The target was translation initiation factor IF-1, with this sequence: MSQNKDLERTGIVVESLPNIMFRVKLEPVSGQEEGEEILTYLSGKMRLHRIRVLVGDKVLLELEPYGGKARIIKRL

The starting nanobody, numbered sequentially rather than by an antibody scheme, was: QVQLQESGGGLVAAGGSLRLSCAASGNTKNVNRYGWYRQAPGKERELVASIFLKTITRYADSVKGRFTISRDNAKNTVYLAMASLKPEDTAVYYCAAIVIRVSASGSGPGSQERYWGQGTQVTVSS

Backbone model:
Amino acid sequence: MSQNKDLERTGIVVESLPNIMFRVKLEPVSGQEEGEEILTYLSGKMRLHRIRVLVGDKVLLELEPYGGKARIIKRL
Amino acid sequence: QVQLQESGGGLVAAGGSLRLSCAASGNTKNVNRYGWYRQAPGKERELVASIFLKTITRYADSVKGRFTISRDNAKNTVYLAMASLKPEDTAVYYCAAIVIRVSASGSGPGSQERYWGQGTQVTVSS
């Protein structure tokens, strides 16, 4: 009950953006030749613990589909 | 920033089908999601369907099972396939692109900015 795998994605950070945002290229889903790119931001927990994310890092994302937001919750 | 152009509207008999298209241009890399809204005469504009990524969709209860939103990333185009149309579906249909902006006082997402197309009329005759 503590996890919703349908709302988690992994991907590679491809661009660091202002205001602690990042563009992430997602791993492709079934039926796609390449993954989509989305805008993401660090979770509050990661910011509180001062976790740095750099271009090239693999990250775990939590999606908020109806709000269109994607949050980086872990550096992998 | 983002320009949207709808097409595919028209007059159709009840029970019929239409497919709306929304061509997006401009700074589309910052769009988090797209949506279709509609506005009937005398009513407020309402969400019909939204799409986040290619696979995460939401529908108004009134159109579930009849309408399908999809997108073609190569063409920067969003579609609304409408089937089993009813007279109450008559409205101007608007495409929207939703961009999330970071708040001025902090990090992370703040406000959302919506960009609208000019709309396309769908009229369903009984």
């Amino acid at each position: 009950m503590s996890q919703n795998k349908d709302l988690e994605r992994t991907g590679i950070v491809v661009e660091s953006l202002p205001n602690i945002m990042f563009r992430v290229k997602l791993e492709p889903v079934s039926g796609q030749e390449e993954g989509e790119e989305i805008l993401t931001y660090l979770s509050g927990k990661m910011r509180l613990h001062r976790i740095r994310v750099l271009v090239g890092d693999k990250v775990l994302l939590e999606l908020e589909p109806y709000g269109g937001k994607a949050r980086i919750i872990k550096r992998l | 920033q983002v320009q949207l152009q709808e097409s595919g509207g028209g007059l159709v008999a009840a029970g019929g089908s239409l497919r709306l298209s929304c061509a997006a241009s401009g700074n589309t890399k910052n769009v988090n999601r797209y949506g279709w809204y509609r506005q009937a005469p005398g009513k407020e504009r309402e969400l019909v369907a939204s799409i986040f990524l290619k696979t995460i969709t939401r529908y108004a209860d009134s159109v579930k099972g009849r309408f399908t939103i999809s997108r073609d990333n190569a063409k920067n185009t969003v579609y609304l396939a409408m089937a089993s149309l009813k007279p109450e579906d008559t409205a101007v249909y608007y495409c929207a692109a939703i961009v999330i902006r970071v708040s001025a006082s902090g990090s992370g997402p703040g406000s959302q900015e919506r960009y609208w197309g000019q709309g396309t009329q769908v009229t369903v005759s009984s």

All structures and effects on binding described here came from computation, not from experiment.

The first mutant changed I to F at position 100, in CDR3, where the isoleucine only grazed the target's G68 and K69. It ranked better and became the working design. The phenylalanine lay against the target's L39, Y41 and K69, so its broad ring probably covered a largely hydrophobic patch that isoleucine could not span.

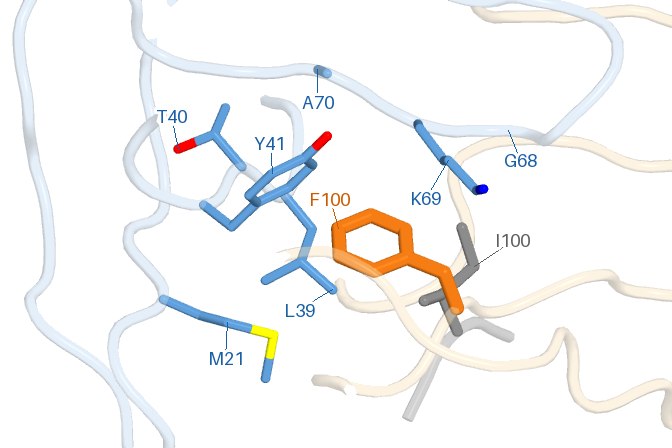
I to F at position 100, with the old side chain gray, the new one orange, and target residues, including L39, Y41 and K69, blue. In every panel, a dashed line is a polar contact in that particular model; some don't hold up in repeat predictions, and the text doesn't count them.

Next came R to S at position 33, in CDR1. The arginine had hydrogen-bonded to the target's backbone at P65 and Y66 and rested on Y66 and G68. The modelled interface improved, and serine was kept. It hardly reached the target, so its own contacts did not explain the gain, although the binder's G106 acquired a backbone hydrogen bond to target R47.

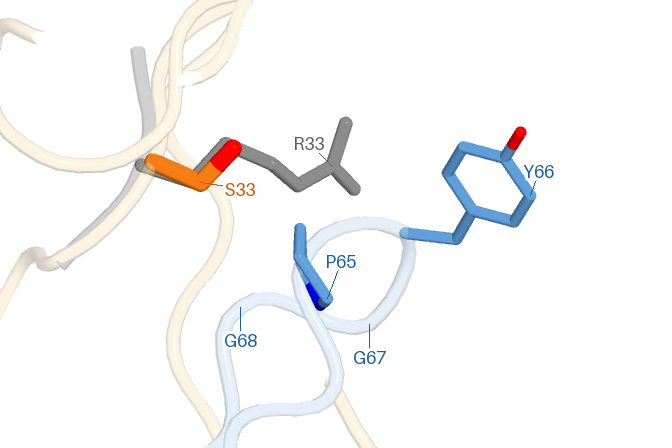
R to S at position 33, beside target residues P65 to G68.

Another mutant put F to Q at position 100, where the ring covered the target's L39, T40, Y41 and K69. It was a poorer predicted binder and was dropped. The pose shifted, and glutamine touched only target M21 and L39. A polar amide was presumably a poor substitute for an aromatic face.

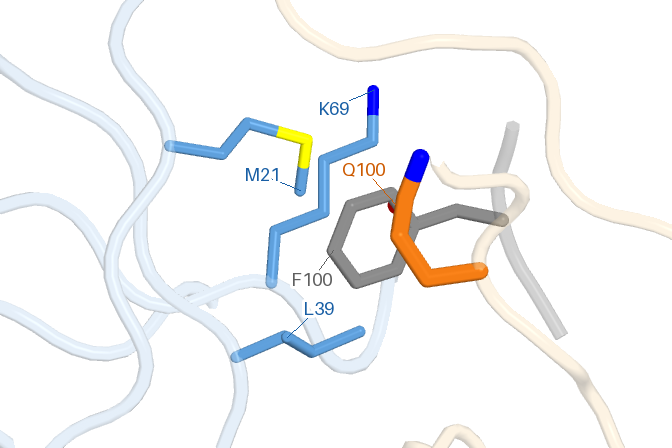
F to Q at position 100 near target M21, L39 and K69, with the old binder laid onto the new pose.

L to Y at position 53, in CDR2, was paired with F to L at position 100. The old leucine leaned on the target's E36 and I38, and the phenylalanine on the patch around Y41. This mutant ranked far worse. It could not be placed reliably on the target, leaving no contacts to show which replacement was responsible.

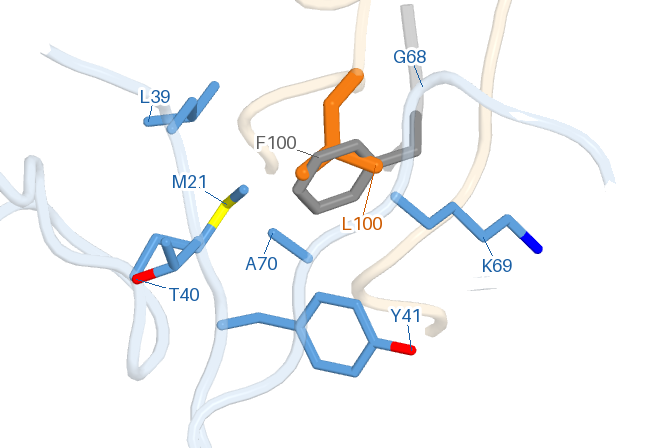
F to L at position 100, with target L39, Y41 and K69.

In CDR1, N to I at position 32 replaced an asparagine that touched the target's I38 and G68 and hydrogen-bonded to its backbone at L39 and G68. Predicted binding was severely impaired, and no dependable pose emerged. An isoleucine side chain cannot form those bonds, which suggested that they helped anchor the nanobody.

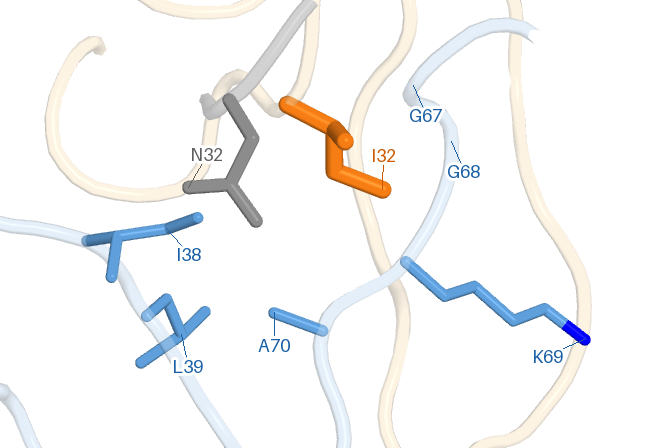
N to I at position 32, with target I38, L39 and G68.

F to Q at position 52 altered a CDR2 residue nestled among the target's I38, L63, P65, G68 and K69. The mutant was predicted to bind far worse, and its placement was uncertain. Glutamine probably could not supply the nonpolar surface that the ring had buried there.

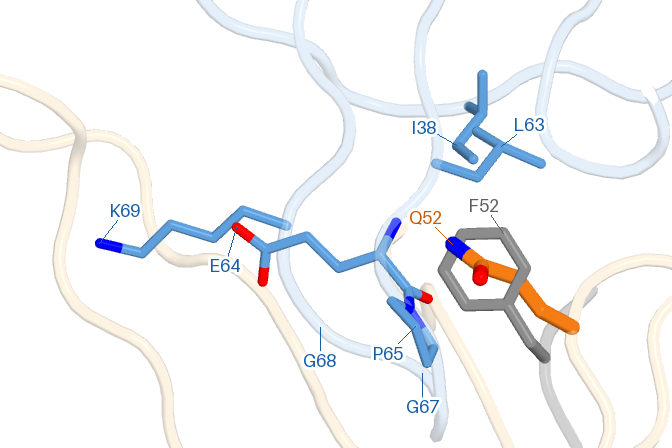
F to Q at position 52, among target I38, L63 and P65.

I to R at position 98 changed a CDR3 residue that rested on target G67. The ranking hardly moved, and isoleucine stayed. Arginine only brushed the target's Y66 and G67. The binder's S107 and Q112 gained hydrogen bonds while its F100 lost contact with target T40 and Y41, so gains and losses may have cancelled.

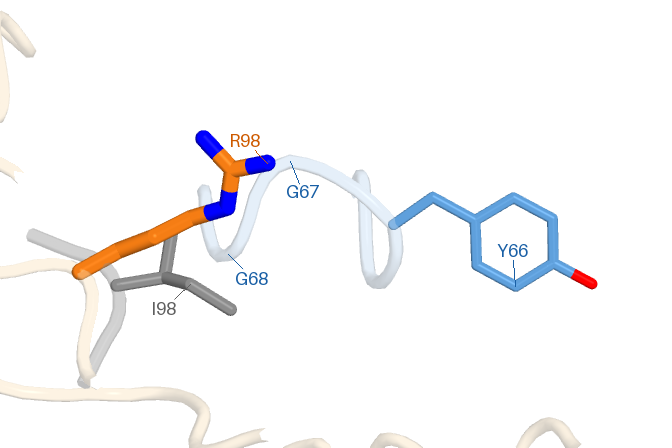
I to R at position 98, near target Y66, G67 and G68.

K to R at position 54 came with G to Q at position 106. The lysine lay against target E36 and bonded to it through its own backbone, as the glycine's backbone did to target R47. Predicted binding was about the same, and neither was adopted. Arginine added a salt bridge to E36, but glutamine lost the bond to R47, perhaps an even trade.

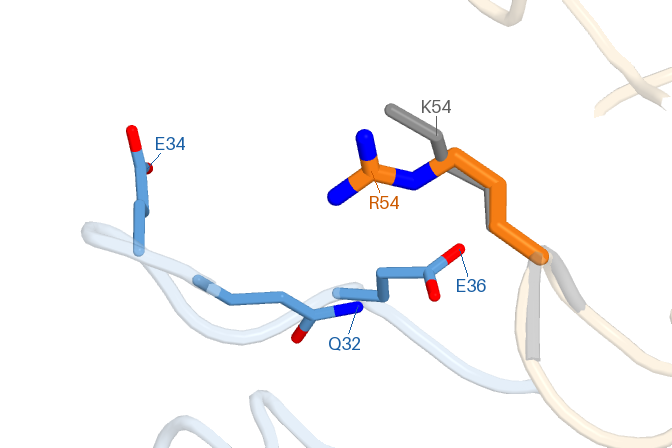
K to R at position 54, with target Q32, E34 and E36.

F to I at position 100 restored the starting residue where the ring had met the target's L39, T40, Y41 and K69. The modelled interface deteriorated. Isoleucine reached only target G68 and K69, and the binder's G106 lost its bond to target R47. Again, the ring's reach seemed to matter.

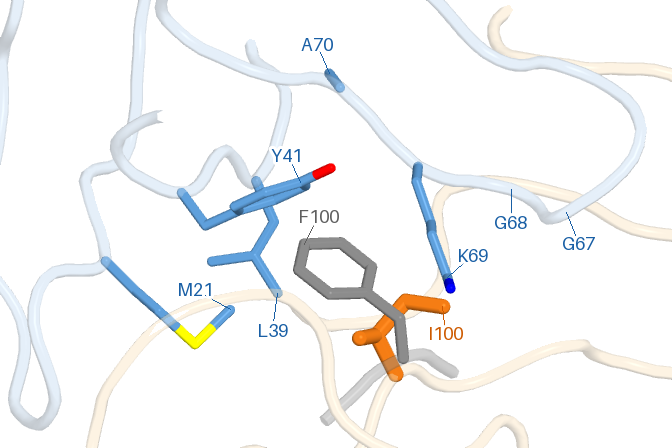
F to I at position 100, with target L39, Y41, G68 and K69.

The next mutant combined K to R at position 29, in CDR1, with G to P at position 110, in CDR3. The lysine sat against the target's similarly charged R23, and the glycine had no lasting contact. The pair was predicted to improve binding and entered the working design. Arginine stayed beside R23, adding a backbone hydrogen bond to it and salt bridges to target E15 and E37. Proline settled on target Y41 and K69, and the backbone of binder V102 bonded to target N19. Better charge pairing, a stiffer loop or both could have been responsible.

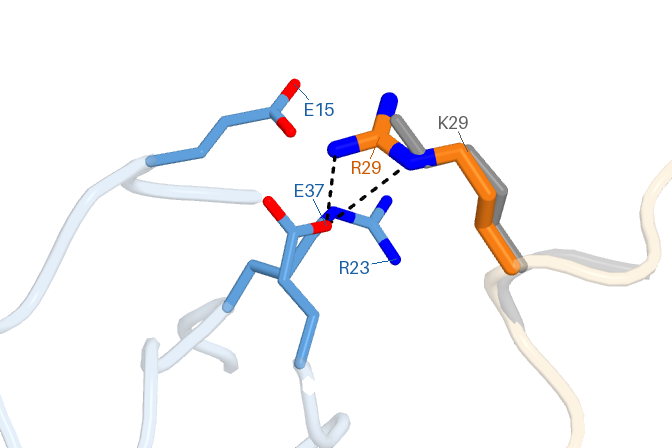
K to R at position 29, with target E15, R23 and E37.

Within CDR2, F to G at position 52 was joined by I to V at position 56. Both old residues touched target P65, and the ring also met I38, L63, G68 and K69. The result was a far poorer predicted binder, with no trustworthy pose. Removing a whole ring seemed a likelier cause than trimming a methyl group, though the two were not separated.

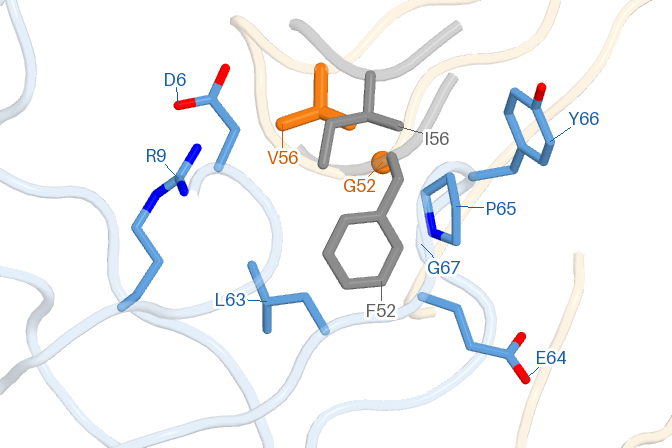
F to G at position 52 and I to V at position 56, near target L63 and P65.

Then came S to K at position 33 and K to S at position 54. The old serine skimmed the target's P65 and G68, while the old lysine held E36 through packing and a backbone bond. This mutant ranked better, and both replacements were carried forward. K33 hydrogen-bonded to the target backbone at P65 and Y66, and S54 added a side-chain hydrogen bond to target E36. Lysine may have fitted more easily than the original arginine at position 33, but the gain could equally have come from S54.

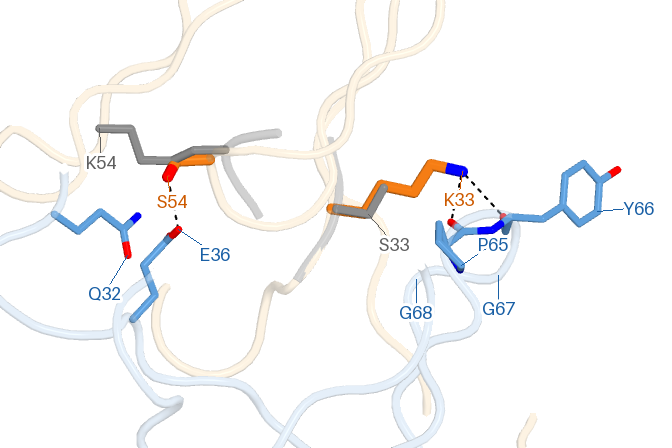
S to K at position 33 and K to S at position 54, with target E36, P65 and Y66.

R to K at position 29 was tried with F to P at position 100. The arginine bridged the target's E15 and E37, and the ring now spanned M21, L39, T40, Y41 and K69. Together they were predicted to impair binding. The salt bridges vanished and proline touched only target L39, so either loss could have accounted for the decline.

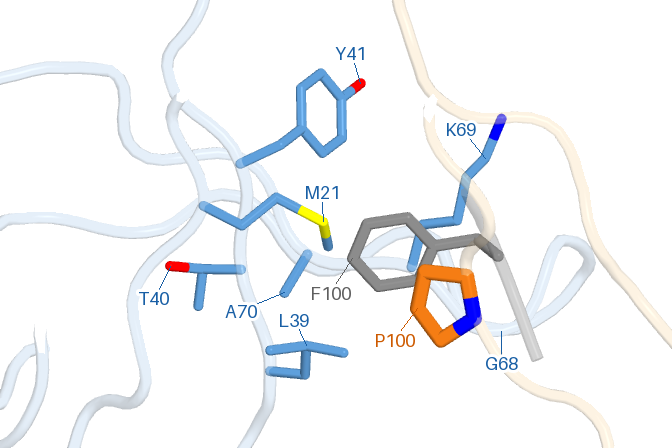
F to P at position 100, with target M21, L39 and Y41.

V to M at position 102 lengthened a CDR3 residue that lay on target M21 and Y41 and bonded through its backbone to N19. The modelled interface was essentially unchanged, and valine remained. Methionine made the same contacts, so its extra length apparently added little.

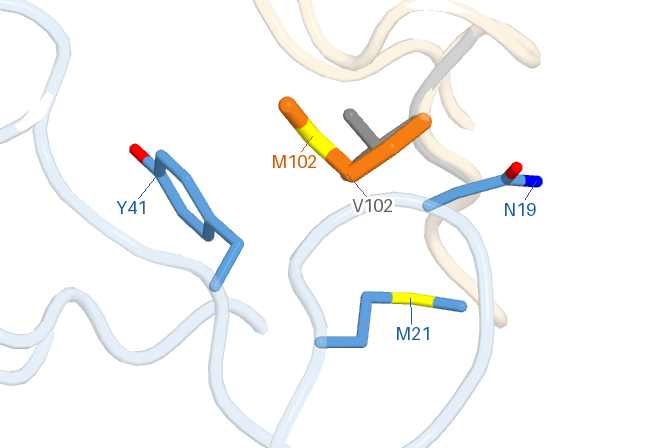
V to M at position 102, with target N19, M21 and Y41.

F to L at position 100 was combined with G to S at position 108. The ring occupied its patch around target Y41, and the glycine just reached target R47. The mutant ranked worse. Serine stayed marginal, while leucine kept the target's M21, L39 and K69 but lost T40 and Y41, and binder V102 let go of target N19 and Y41. The missing ring was the likelier cause.

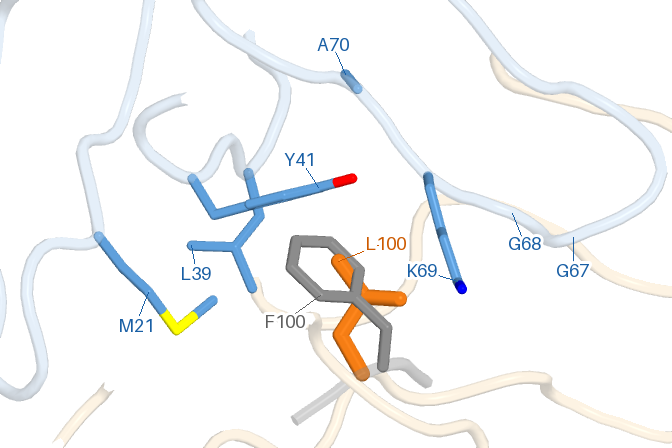
F to L at position 100, with target M21, L39, Y41 and K69.

V to M at position 102 returned alongside G to Q at position 106. The valine contacted the target's N19, M21 and Y41, and the glycine's backbone bonded to R47. Predicted binding held level, so the working design stood. Both new residues kept those contacts and spread onto target N19 and I20, a surface that seemed to offer little reward.

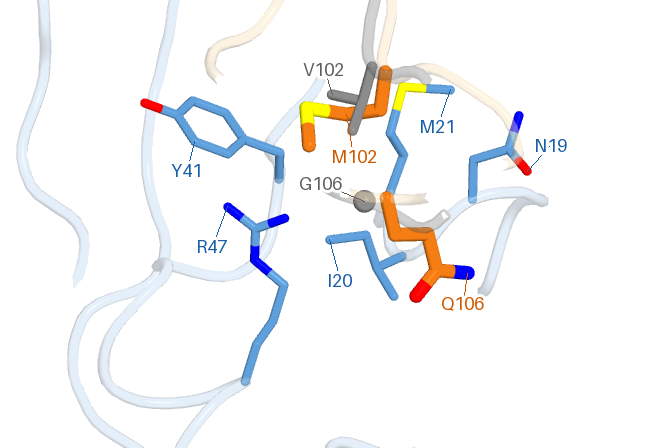
V to M at position 102 and G to Q at position 106, near target N19, I20 and R47.

G to H at position 106 changed only the glycine bonded to target R47. It ranked about the same and was not retained. Histidine preserved the backbone bond and lay against the target's N19, I20 and R47, suggesting that this position tolerated a side chain without needing one.

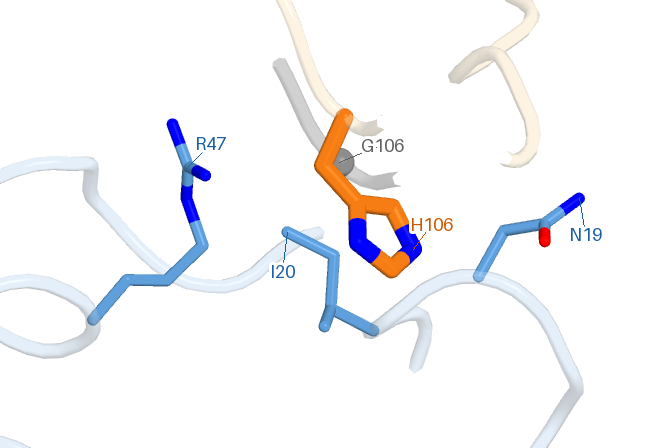
G to H at position 106, with target N19, I20 and R47.

Back in CDR2, S to D at position 54 accompanied T to L at position 55. The serine hydrogen-bonded to target E36, and the threonine lightly touched V29, Q32 and E36. The mutant was predicted to bind worse. Leucine made only glancing contacts, while aspartate lost the side-chain bond and put a negative charge beside E36, making repulsion a plausible cause.

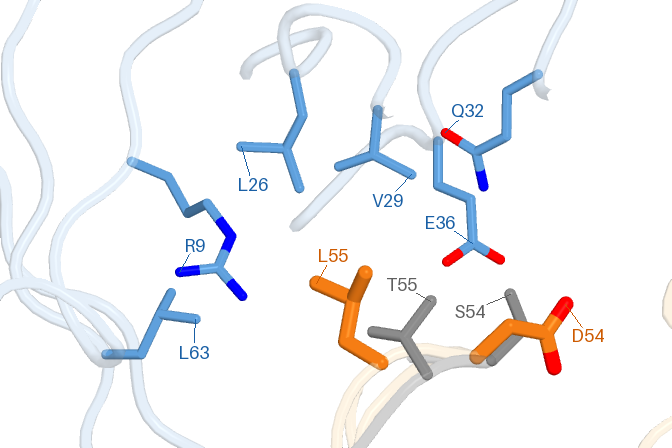
S to D at position 54 and T to L at position 55, near target L26, E36 and L63.

F to L at position 52 was paired with V to T at position 102. The ring sat among the target's I38, L63, P65, G68 and K69, and the valine contacted N19, M21 and Y41. The modelled interface deteriorated. Threonine kept similar partners, but leucine retained only target L63, and binder I56 came away from target P65. The smaller side chain at position 52 probably explained most of the loss.

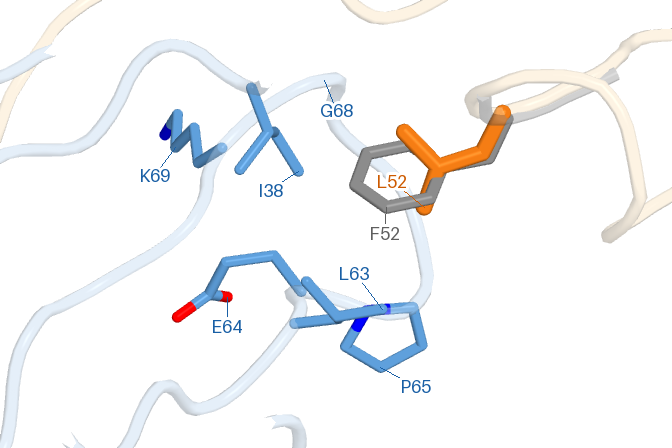
F to L at position 52, with target I38, L63, P65 and K69.

The best design overall differed from the start by R29, K33, S54, F100 and P110. It was a far better predicted binder, with a confidently modelled interface and this sequence: QVQLQESGGGLVAAGGSLRLSCAASGNTRNVNKYGWYRQAPGKERELVASIFLSTITRYADSVKGRFTISRDNAKNTVYLAMASLKPEDTAVYYCAAIVFRVSASGSGPPSQERYWGQGTQVTVSS

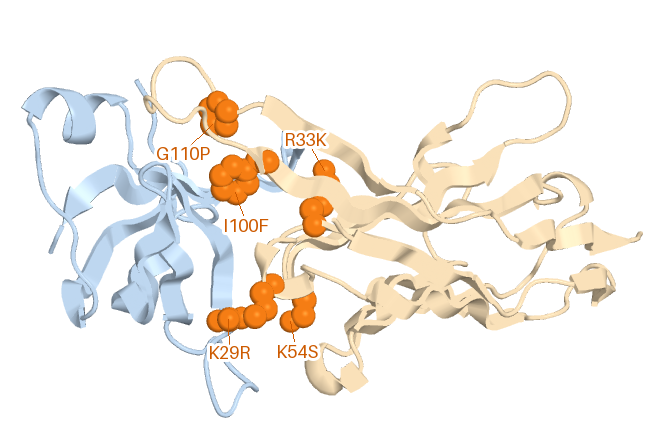
The whole final complex, with the target pale blue, the binder pale orange and side chains that differ from the start as orange spheres.

Above all, the predictions favored a binder with two aromatic anchors: F52 against the target's I38, L63 and P65, and F100 across its M21, L39, Y41 and K69. Every mutant that gave up either ring ranked worse. They also favored the small amide of binder N32, which bonded to the target's backbone where isoleucine could not.

Around that core, the favored binder offered R29 to target E15 and E37, K33 to the target backbone at P65 and Y66, the hydroxyl of S54 to target E36, and P110 to target Y41 and K69. These arrived in pairs, so their individual worth remained uncertain. Larger side chains at binder positions 98, 102 and 106 brought no predicted benefit. The things to avoid were smaller or polar substitutes for the rings, a hydrophobic residue at position 32 and, probably, a negative charge facing the target's E36.